# Antibody Fv designs against an HTH cro/C1-type domain-containing protein

Target, HTH cro/C1-type domain-containing protein: MKLQNRVREFRAKHRLSQGDLGKAIGSSRQTISLIERGDYAPSIVLSLKIAHIFNVPVEEIFTLVEGEEDDEE

Starting Fv, numbered sequentially along each chain: VH: QVQLVQSGAEVKKPGSSVKVSCRASGGTDKWARFSWVRQAPGQGLEWMGGILPIVGLTHYAQKFQGRVTITADASTSTAYMELSSLRSEDTAVYYCARTNYGYVKIISKKDKDFDYWGQGTLVTVSS VL: AIRMTQSPSSVSASVGDRVTITCRASQSVRRYLAWYQQKPGKAPKLLIYSTSTLQSGVPSRFSGSGSGTDFTLTISSLQPEDFATYYCQQYRTPPWTFGPGTKVDIK

The two are predicted to dock like this:
């Protein structure tokens, strides 16, 4: 299972910098950057805060994607 | 207990502007959203727009885009709605509302209920 | 914007009657649907959010059902205090929109 996300898309739509979003949810610009690249899966708490900020359901932002033969040991 | 207290009724001439305030007595949570909803006499409810003060994000209904400005001052727990280029059809009661229901349920120490509305502000636009 | 319609526009009913109000969205709002009650001269009051979740303090005679585009508010046994206008509202996608309302009057 891989986590895909639309954080960058929603952030750009709302004209928020990575720093702005990070500050609002009690995180950092660097953490937002890692989330957007798919290098860091946010906690449930962080994901719900992001969904609240963007005013959309959390499942509009985050999607689990099957097809993990290359990602399995 | 949170109460939303709005500014008083106004009588305006066509072409002018009105600015209505909505103060959350007892403060409000930084996660709270404010919405403005109006109701013309004998008519239904019309959502005008809203603001999430923590990030300053606004959304406006297309009908009011370009004429409405919604702002918030977190230091006074007050939201504002300004409507410009008033017409007689803008005569209505204007409500501010704060809701905690939505995509994410947030339970605040200050805002235990999910729905608060101001008392309404009558704006009359007449020549 | 997602357009909301309601049916009927009004209904005359007696105390004790079962009243059913429907709400239709122009595209799916999934379960992000609220119901409001409004009495003359008063601000709206939230009854139901997330399609079927009763707001605190709302009597159990109120219930909501549906999903996607078709939703129903039911008052199982109408009480004198229930004569009011009822609005649905979608909150899936801004701009949030209200239905046109359904007036419940004394027969």
């Amino acid at each position: 299972m891989k986590l895909q996300n639309r954080v960058r898309e929603f952030r750009a739509k709302h004209r928020l910098s990575q720093g702005d979003l990070g500050k609002a949810i009690g995180s950092s610009r660097q953490t937002i950057s890692l989330i957007e690249r798919g290098d860091y899966a946010p906690s449930i708490v962080l994901s719900l805060k992001i969904a609240h900020i963007f005013n959309v359901p959390v499942e509009e932002i985050f999607t689990l994607v099957e097809g993990e033969e290359d990602d399995e040991e | 207990q949170v109460q939303l207290v709005q500014s008083g009724a106004e009588v305006k001439k066509p072409g002018s502007s009105v600015k209505v305030s909505c103060r959350a007595s007892g403060g409000t949570d930084k996660w709270a959203r404010f919405s403005w909803v109006r109701q013309a006499p004998g008519q239904g409810l019309e959502w005008m727009g809203g603001i999430l003060p923590i990030v300053g994000l606004t959304h406006y209904a297309q009908k009011f885009q370009g004429r409405v400005t919604i702002t918030a001052d977190a230091s006074t727990s007050t939201a504002y709605m300004e409507l410009s280029s008033l017409r007689s059809e803008d005569t209505a009661v204007y409500y501010c509302a704060r809701t905690n229901y939505g995509y994410v349920k947030i339970i605040s120490k200050k805002d235990k209920d999910f729905d608060y509305w101001g008392q309404g502000t009558l704006v009359t636009v007449s020549s | 914007a997602i357009r909301m319609t309601q049916s009927p526009s009004s209904v005359s009913a007696s105390v004790g009657d079962r009243v059913t109000i429907t709400c239709r969205a122009s595209q799916s709002v999934r379960r992000y649907l609220a119901w409001y009650q409004q009495k003359p001269g008063k601000a709206p009051k939230l009854l139901i959010y997330s399609t079927s979740t009763l707001q605190s303090g709302v009597p159990s005679r109120f219930s909501g059902s549906g999903s996607g585009t078709d939703f129903t508010l039911t008052i199982s046994s109408l009480q004198p205090e229930d004569f009011a206008t009822y609005y649905c509202q979608q909150y899936r996608t801004p701009p949030w929109t209200f239905g046109p309302g359904t007036k419940v009057d004394i027969k």

All structures and outcomes here were computed by a predictive model, and none was measured at the bench.

## Heavy-chain L57P + Y103D

The L57P + Y103D variant was predicted to bind far less strongly than the starting design. In CDR-H2, L57 had rested against target H14 and L16, while Y103 in CDR-H3 had covered target N55, V56 and P57. The variant could not be placed reliably. Proline may have distorted its loop, and aspartate offered little surface for packing, but their effects could not be separated.

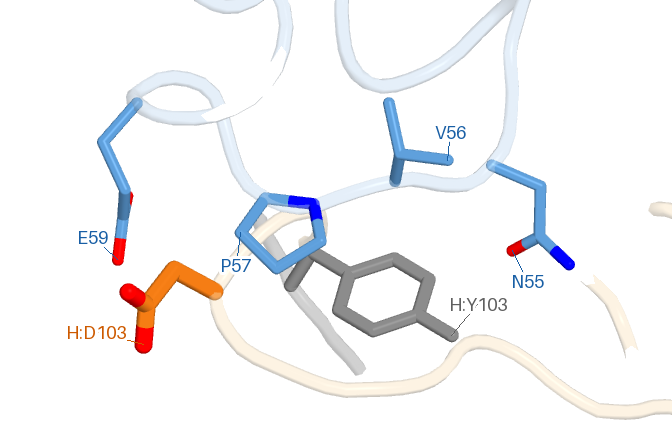
Heavy-chain Y103D near target N55, V56, P57 and E59, with the old side chain gray, the new one orange and target residues blue. Only one of the repeated predictions is pictured each time, with dashes for its possible hydrogen bonds; the description keeps to bonds found in a majority of the models.

## Heavy-chain Y103R + light-chain Y32P

Given Y103R + Y32P, the variant was expected to fall short of the working design, still the starting sequence. Light-chain Y32 in CDR-L1 had packed against target P57 and hydrogen-bonded to E59, so both rings contacting that proline were removed at once. This may have mattered, although the resulting pose was too uncertain to interpret.

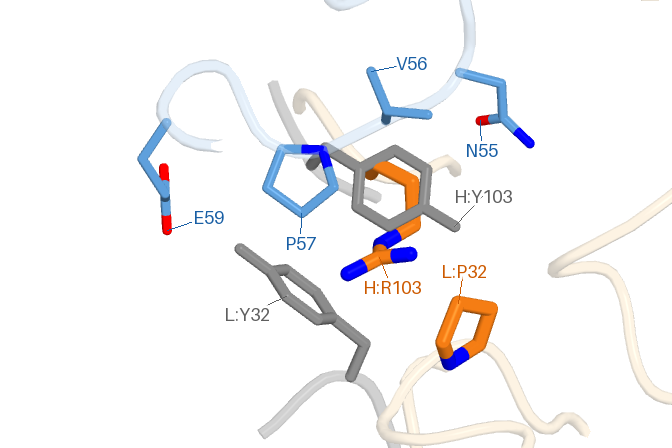
Heavy-chain Y103R + light-chain Y32P near target N55, V56, P57 and E59.

## Heavy-chain R33L + light-chain R92K

With R33L + R92K, predicted binding dropped. Heavy-chain R33 in CDR-H1 had hydrogen-bonded to the backbone of target H52 and leaned on N55, and light-chain R92 in CDR-L3 had formed a salt bridge with target E60. No dependable pose emerged. Leucine cannot donate a side-chain hydrogen bond, whereas lysine at least keeps the charge, but either mutation could have contributed.

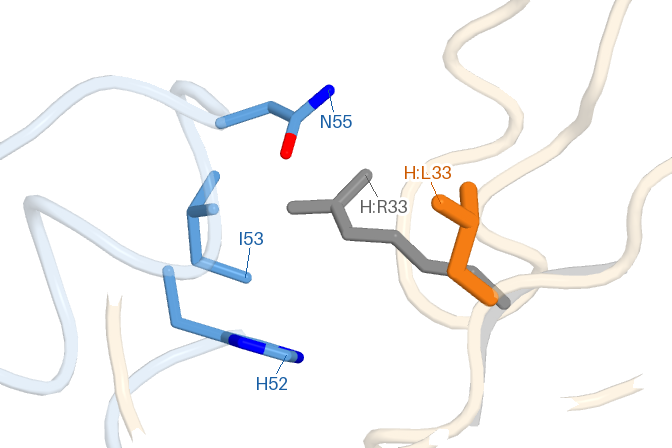
Heavy-chain R33L near target H52, I53 and N55.

## Heavy-chain K30L + Y103K

Introducing K30L + Y103K sharply lowered predicted affinity and left the binding geometry unresolved. K30 in CDR-H1 had only grazed target A24, making the loss of the Y103 ring the likelier cause. A flexible, charged chain seemed a poor cover for target V56 and P57, though no charged residue was tried here on its own.

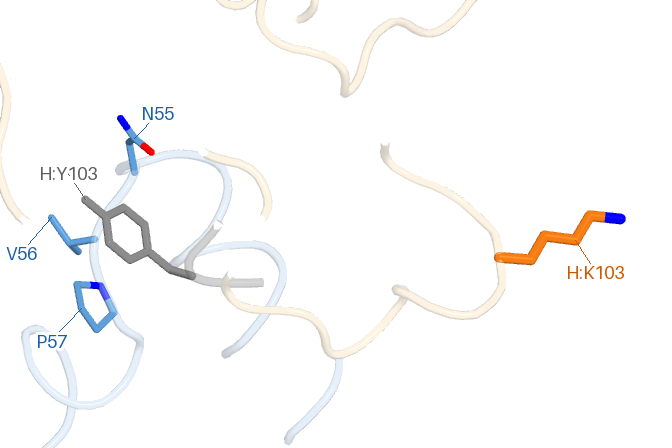
Heavy-chain Y103K near target N55, V56 and P57, with the variant overlaid on the earlier design's pose.

## Heavy-chain V55Y

V55Y pushed modelled binding downward. This CDR-H2 valine had packed against target I53, and the tyrosine variant gave no trustworthy pose. The ring may have been too large for a spot where several binder side chains already met I53.

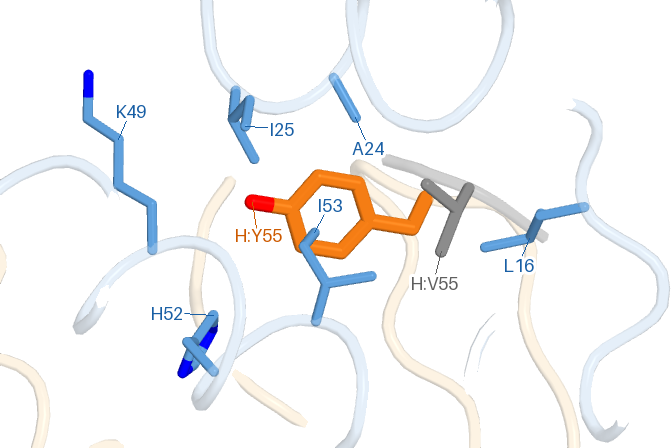
Heavy-chain V55Y overlaid on the earlier design's pose, near target L16, A24, I25, K49, H52 and I53.

## Heavy-chain Y103F

Y103F was evaluated and predicted to bind more strongly than the working design, which it replaced. Phenylalanine covered target N55, V56 and P57 just as tyrosine had, suggesting that the ring did the work and the hydroxyl was dispensable. The unchanged contacts did not explain the gain itself.

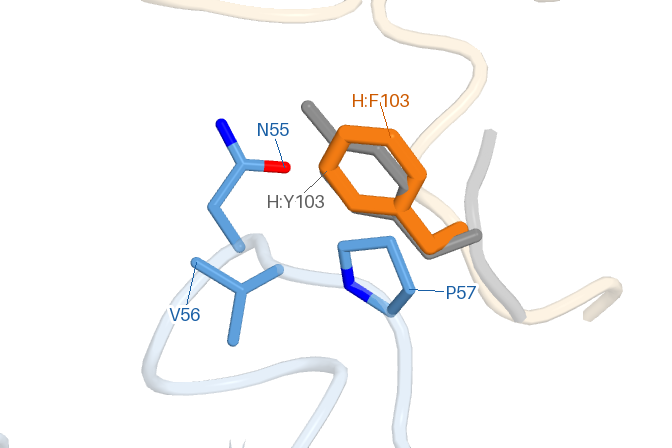
Heavy-chain Y103F beside target N55, V56 and P57.

## Heavy-chain L57I + light-chain P94Y

The L57I + P94Y variant was predicted to bind more strongly, and both mutations were carried forward. Heavy-chain I57 kept target H14 and traded L16 for I53, while heavy-chain V55 picked up L16. In CDR-L3, proline had only brushed target N55, but tyrosine packed against it and formed a hydrogen bond. Light-chain Y32 lost its packing on target P57. The new polar contact was a plausible benefit, though either mutation could have driven the gain.

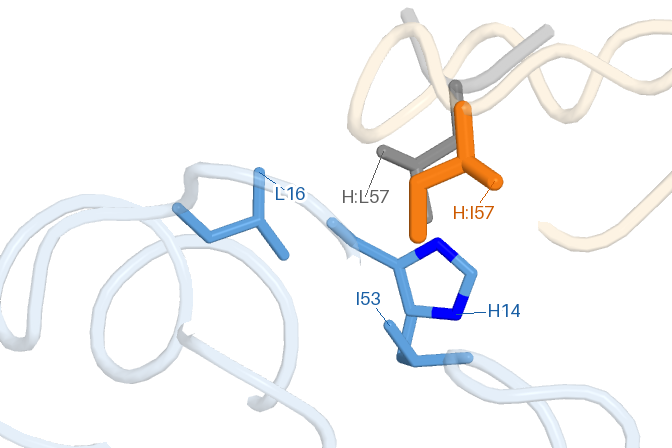
Heavy-chain L57I beside target H14, L16 and I53.

## Heavy-chain I57V

Given I57V, the variant was expected to bind less well than the working design. Valine touched target H14 and L16 but no longer I53. Heavy-chain V55 lost target L16, and light-chain Y94 lost its hydrogen bond to target N55. Light-chain R30 gained a salt bridge to target E60 and light-chain Y32 regained target P57, apparently without compensating. One carbon fewer seemed enough to shift the fit across both chains.

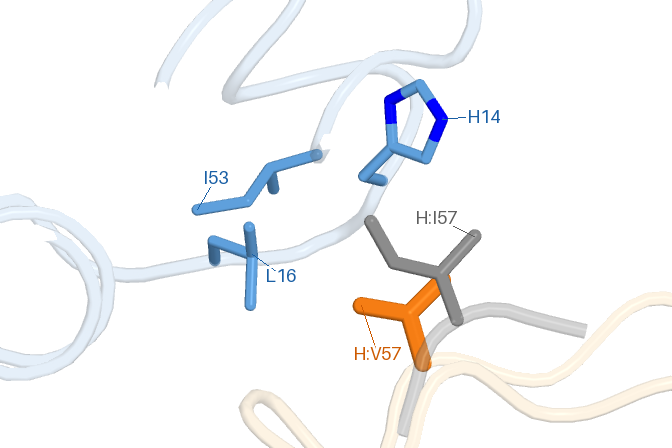
Heavy-chain I57V beside target H14, L16 and I53.

## Heavy-chain R33Y

With R33Y, predicted binding fell steeply, and no convincing pose was found. In the working design, R33 had hydrogen-bonded to both the target H52 backbone and N55, also packing against the latter. A rigid tyrosine presumably could not reproduce arginine's reach and multiple donors, consistent with the earlier leucine variant.

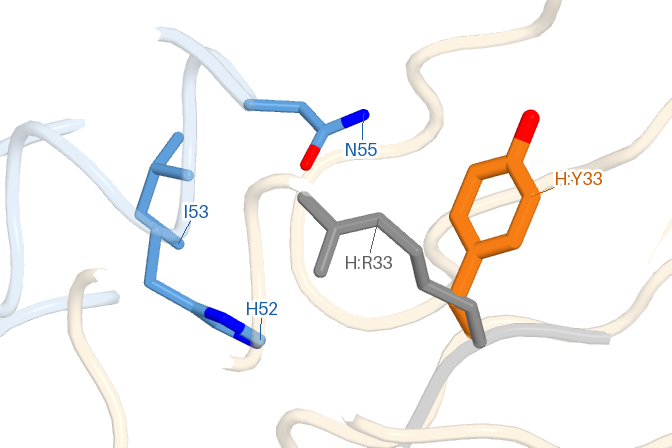
Heavy-chain R33Y overlaid on the earlier design's pose, near target H52, I53 and N55.

## Heavy-chain I57Y + light-chain R30V

Introducing I57Y + R30V greatly reduced predicted affinity. Heavy-chain Y57 retained target H14 and I53 and added a hydrogen bond to the I53 backbone. In CDR-L1, however, valine made no lasting contact where R30 had formed a salt bridge with target E59. Losing that charge pair was a plausible cause, although a cost from the bulkier tyrosine could not be excluded.

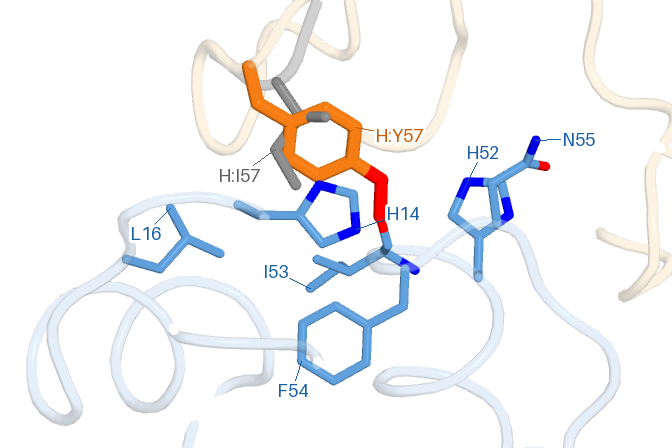
Heavy-chain I57Y among target H14, L16, H52, I53, F54 and N55.

## Heavy-chain F103H + light-chain Y32T

F103H + Y32T moved modelled binding upward, and this became the working design. Heavy-chain H103 kept a flat ring against target N55, V56 and P57, and its backbone now hydrogen-bonded to N55. Light-chain Y32 had by then only skimmed target P57, and threonine made no persistent contact. The smaller side chains may have let CDR-H3 settle more favorably, but neither mutation was tested alone.

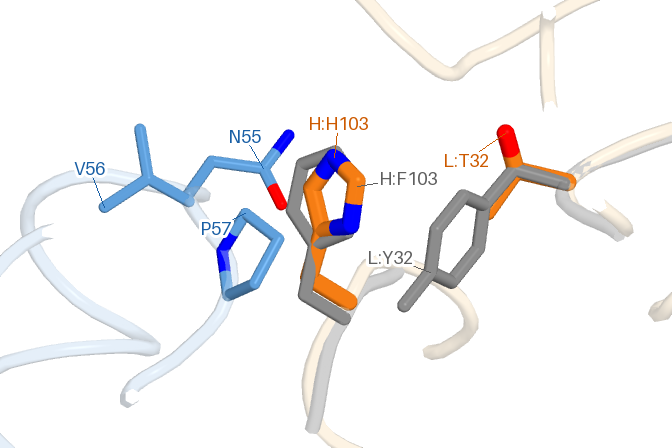
Heavy-chain F103H + light-chain Y32T near target N55, V56 and P57.

## Heavy-chain I57A

I57A was evaluated and predicted to bind far more weakly than the working design. Isoleucine had packed against target H14, whereas alanine scarcely reached H14 or L16. Heavy-chain T58 gained a backbone hydrogen bond to target R15, and heavy-chain H59 packed and hydrogen-bonded with target H14. Meanwhile, heavy-chain H103 and light-chain Y94 both lost their hydrogen bonds to target N55. As with valine, shortening this side chain appeared to shift the interface at the expense of N55.

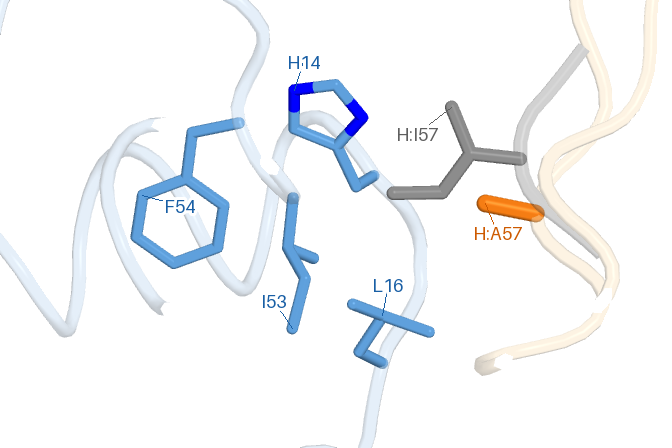
Heavy-chain I57A near target H14, L16, I53 and F54.

## Heavy-chain G102T

The G102T variant was computed to bind much less strongly. This CDR-H3 glycine had made only glancing contact with target N55, and threonine added a hydrogen bond to it. However, the neighboring H103 backbone lost its own bond to N55, and the salt bridge from light-chain R30 to target E59 disappeared. Glycine may have allowed a loop shape that a branched residue could not adopt.

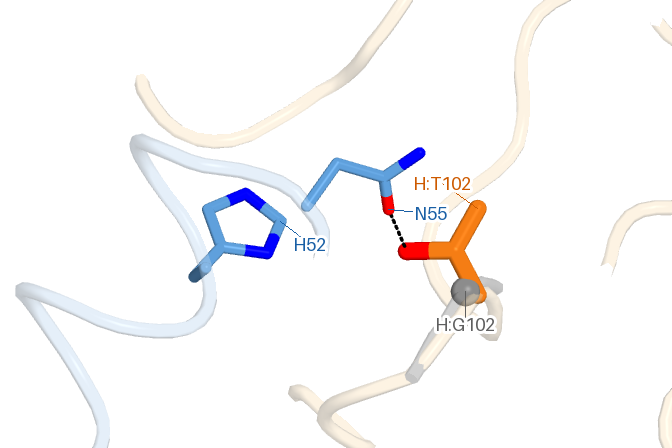
Heavy-chain G102T beside target H52 and N55.

## Heavy-chain W31L + light-chain R92Y

Given W31L + R92Y, the variant was expected to trail the working design. Heavy-chain W31 in CDR-H1 had spanned target K49, H52 and I53. Leucine kept only H52, including the hydrogen bond from its own backbone. Light-chain Y92 gave up the salt bridge to target E60 for marginal contact with N55. Heavy-chain R33 gained a hydrogen bond to target N55, while heavy-chain H103 and light-chain Y94 lost theirs. Both the reduced packing and the missing charge could have hurt.

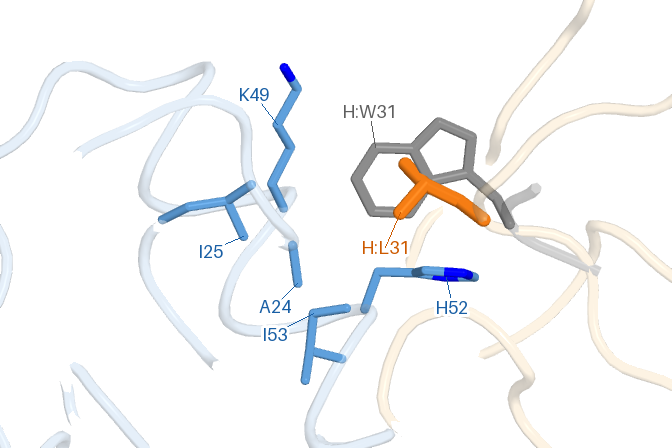
Heavy-chain W31L near target A24, I25, K49, H52 and I53.

## Heavy-chain L52F + light-chain Y94M

With L52F + Y94M, predicted binding dropped sharply. In CDR-H2, phenylalanine kept leucine's contact with target I53 and added target H52. Light-chain M94 hardly met target N55, where tyrosine had packed and hydrogen-bonded, and the heavy-chain H103 backbone bond to N55 also vanished. The weakened hold on N55 seemed the likelier cause, though crowding by phenylalanine remained possible.

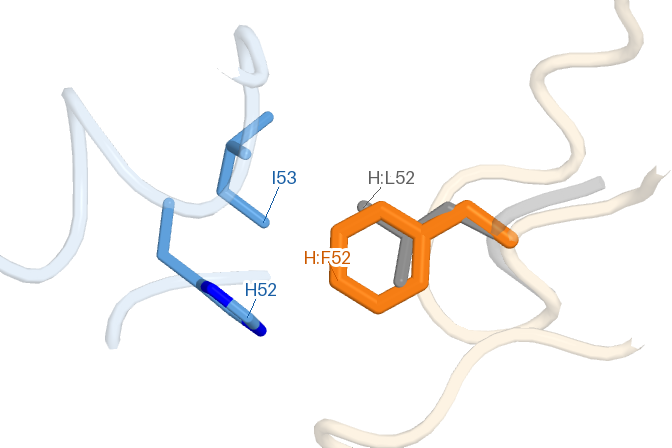
Heavy-chain L52F beside target H52 and I53.

## Light-chain Y94F

Introducing Y94F lowered predicted affinity by a large margin. The ring still lay against target N55, but its hydrogen bond was gone, as was the one from the heavy-chain H103 backbone. This single mutation isolated the hydroxyl, which appeared to support the polar network around N55, unlike the dispensable hydroxyl of heavy-chain Y103.

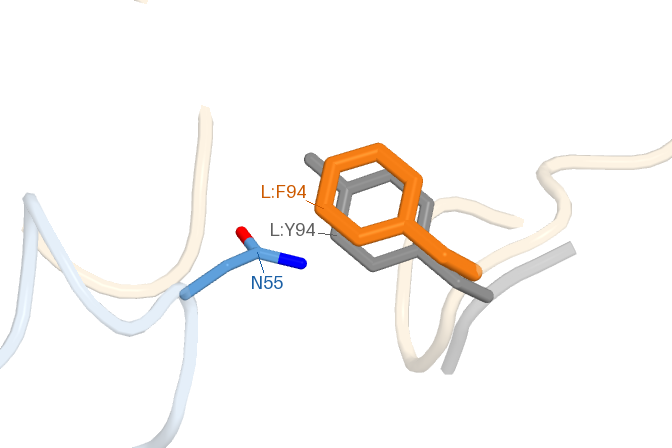
Light-chain Y94F beside target N55.

## Heavy-chain I106L

I106L drove modelled binding far downward. Both side chains packed against target H52 from CDR-H3, and the only contact lost was the H103 backbone hydrogen bond to target N55. Moving the side-chain branch may have altered the loop's shape, but the contacts did not fully explain so large a drop.

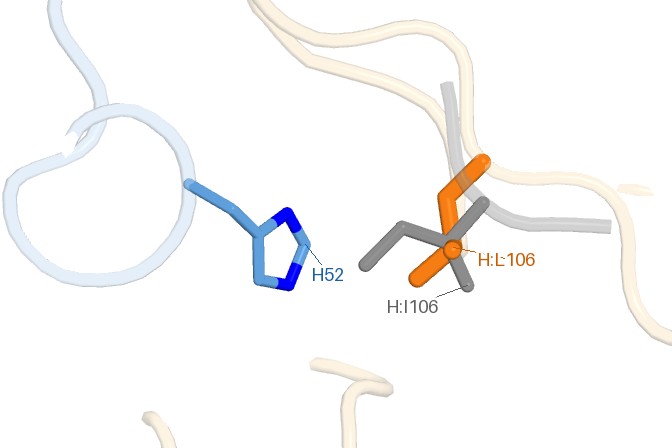
Heavy-chain I106L beside target H52.

## Final design and target preferences

The best design combined heavy-chain L57I + Y103H with light-chain Y32T + P94Y. It had a confidently modelled interface and was predicted to bind far more strongly than the start.

Final sequence: VH: QVQLVQSGAEVKKPGSSVKVSCRASGGTDKWARFSWVRQAPGQGLEWMGGILPIVGITHYAQKFQGRVTITADASTSTAYMELSSLRSEDTAVYYCARTNYGHVKIISKKDKDFDYWGQGTLVTVSS VL: AIRMTQSPSSVSASVGDRVTITCRASQSVRRTLAWYQQKPGKAPKLLIYSTSTLQSGVPSRFSGSGSGTDFTLTISSLQPEDFATYYCQQYRTYPWTFGPGTKVDIK

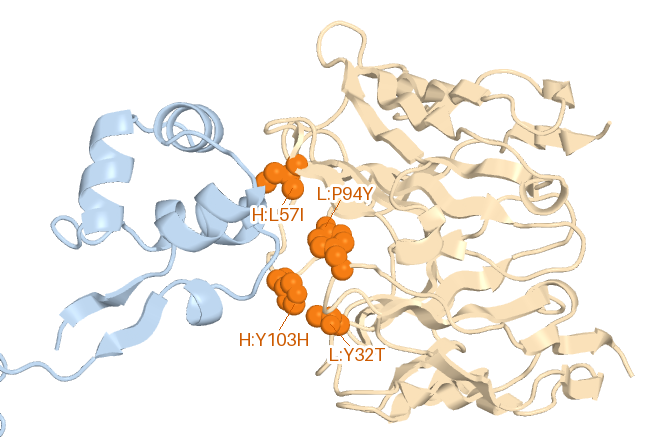
The final complex, with the target pale blue, the binder pale orange and side chains that differ from the start shown as orange spheres.

The predictions favored a polar network around target N55, supplied by the light-chain Y94 hydroxyl and the heavy-chain H103 backbone. Heavy-chain R33 packed alongside and hydrogen-bonded to the target H52 backbone. Target N55, V56 and P57 suited a flat ring at heavy-chain 103, with glycine before it.

Nearby, the models favored closely fitted hydrophobic side chains. Heavy-chain W31 spanned target K49, H52 and I53, with heavy-chain L52 and V55 also on I53, I57 on target H14, and I106 on target H52. Heavy-chain I54 on target A24, and V104 on target L48, A51 and H52, were never varied. Light-chain R30 and R92 paired with target E59 and E60, although their value was tested only in double mutants.

The predictions argued against shortening heavy-chain I57, placing tyrosine at heavy-chain 33 or 55, replacing heavy-chain G102 with threonine or I106 with leucine, and removing the light-chain Y94 hydroxyl. More tentatively, they disfavored aspartate, lysine or arginine at heavy-chain 103. New contacts did not rescue any design that lost an established hydrogen bond to target N55.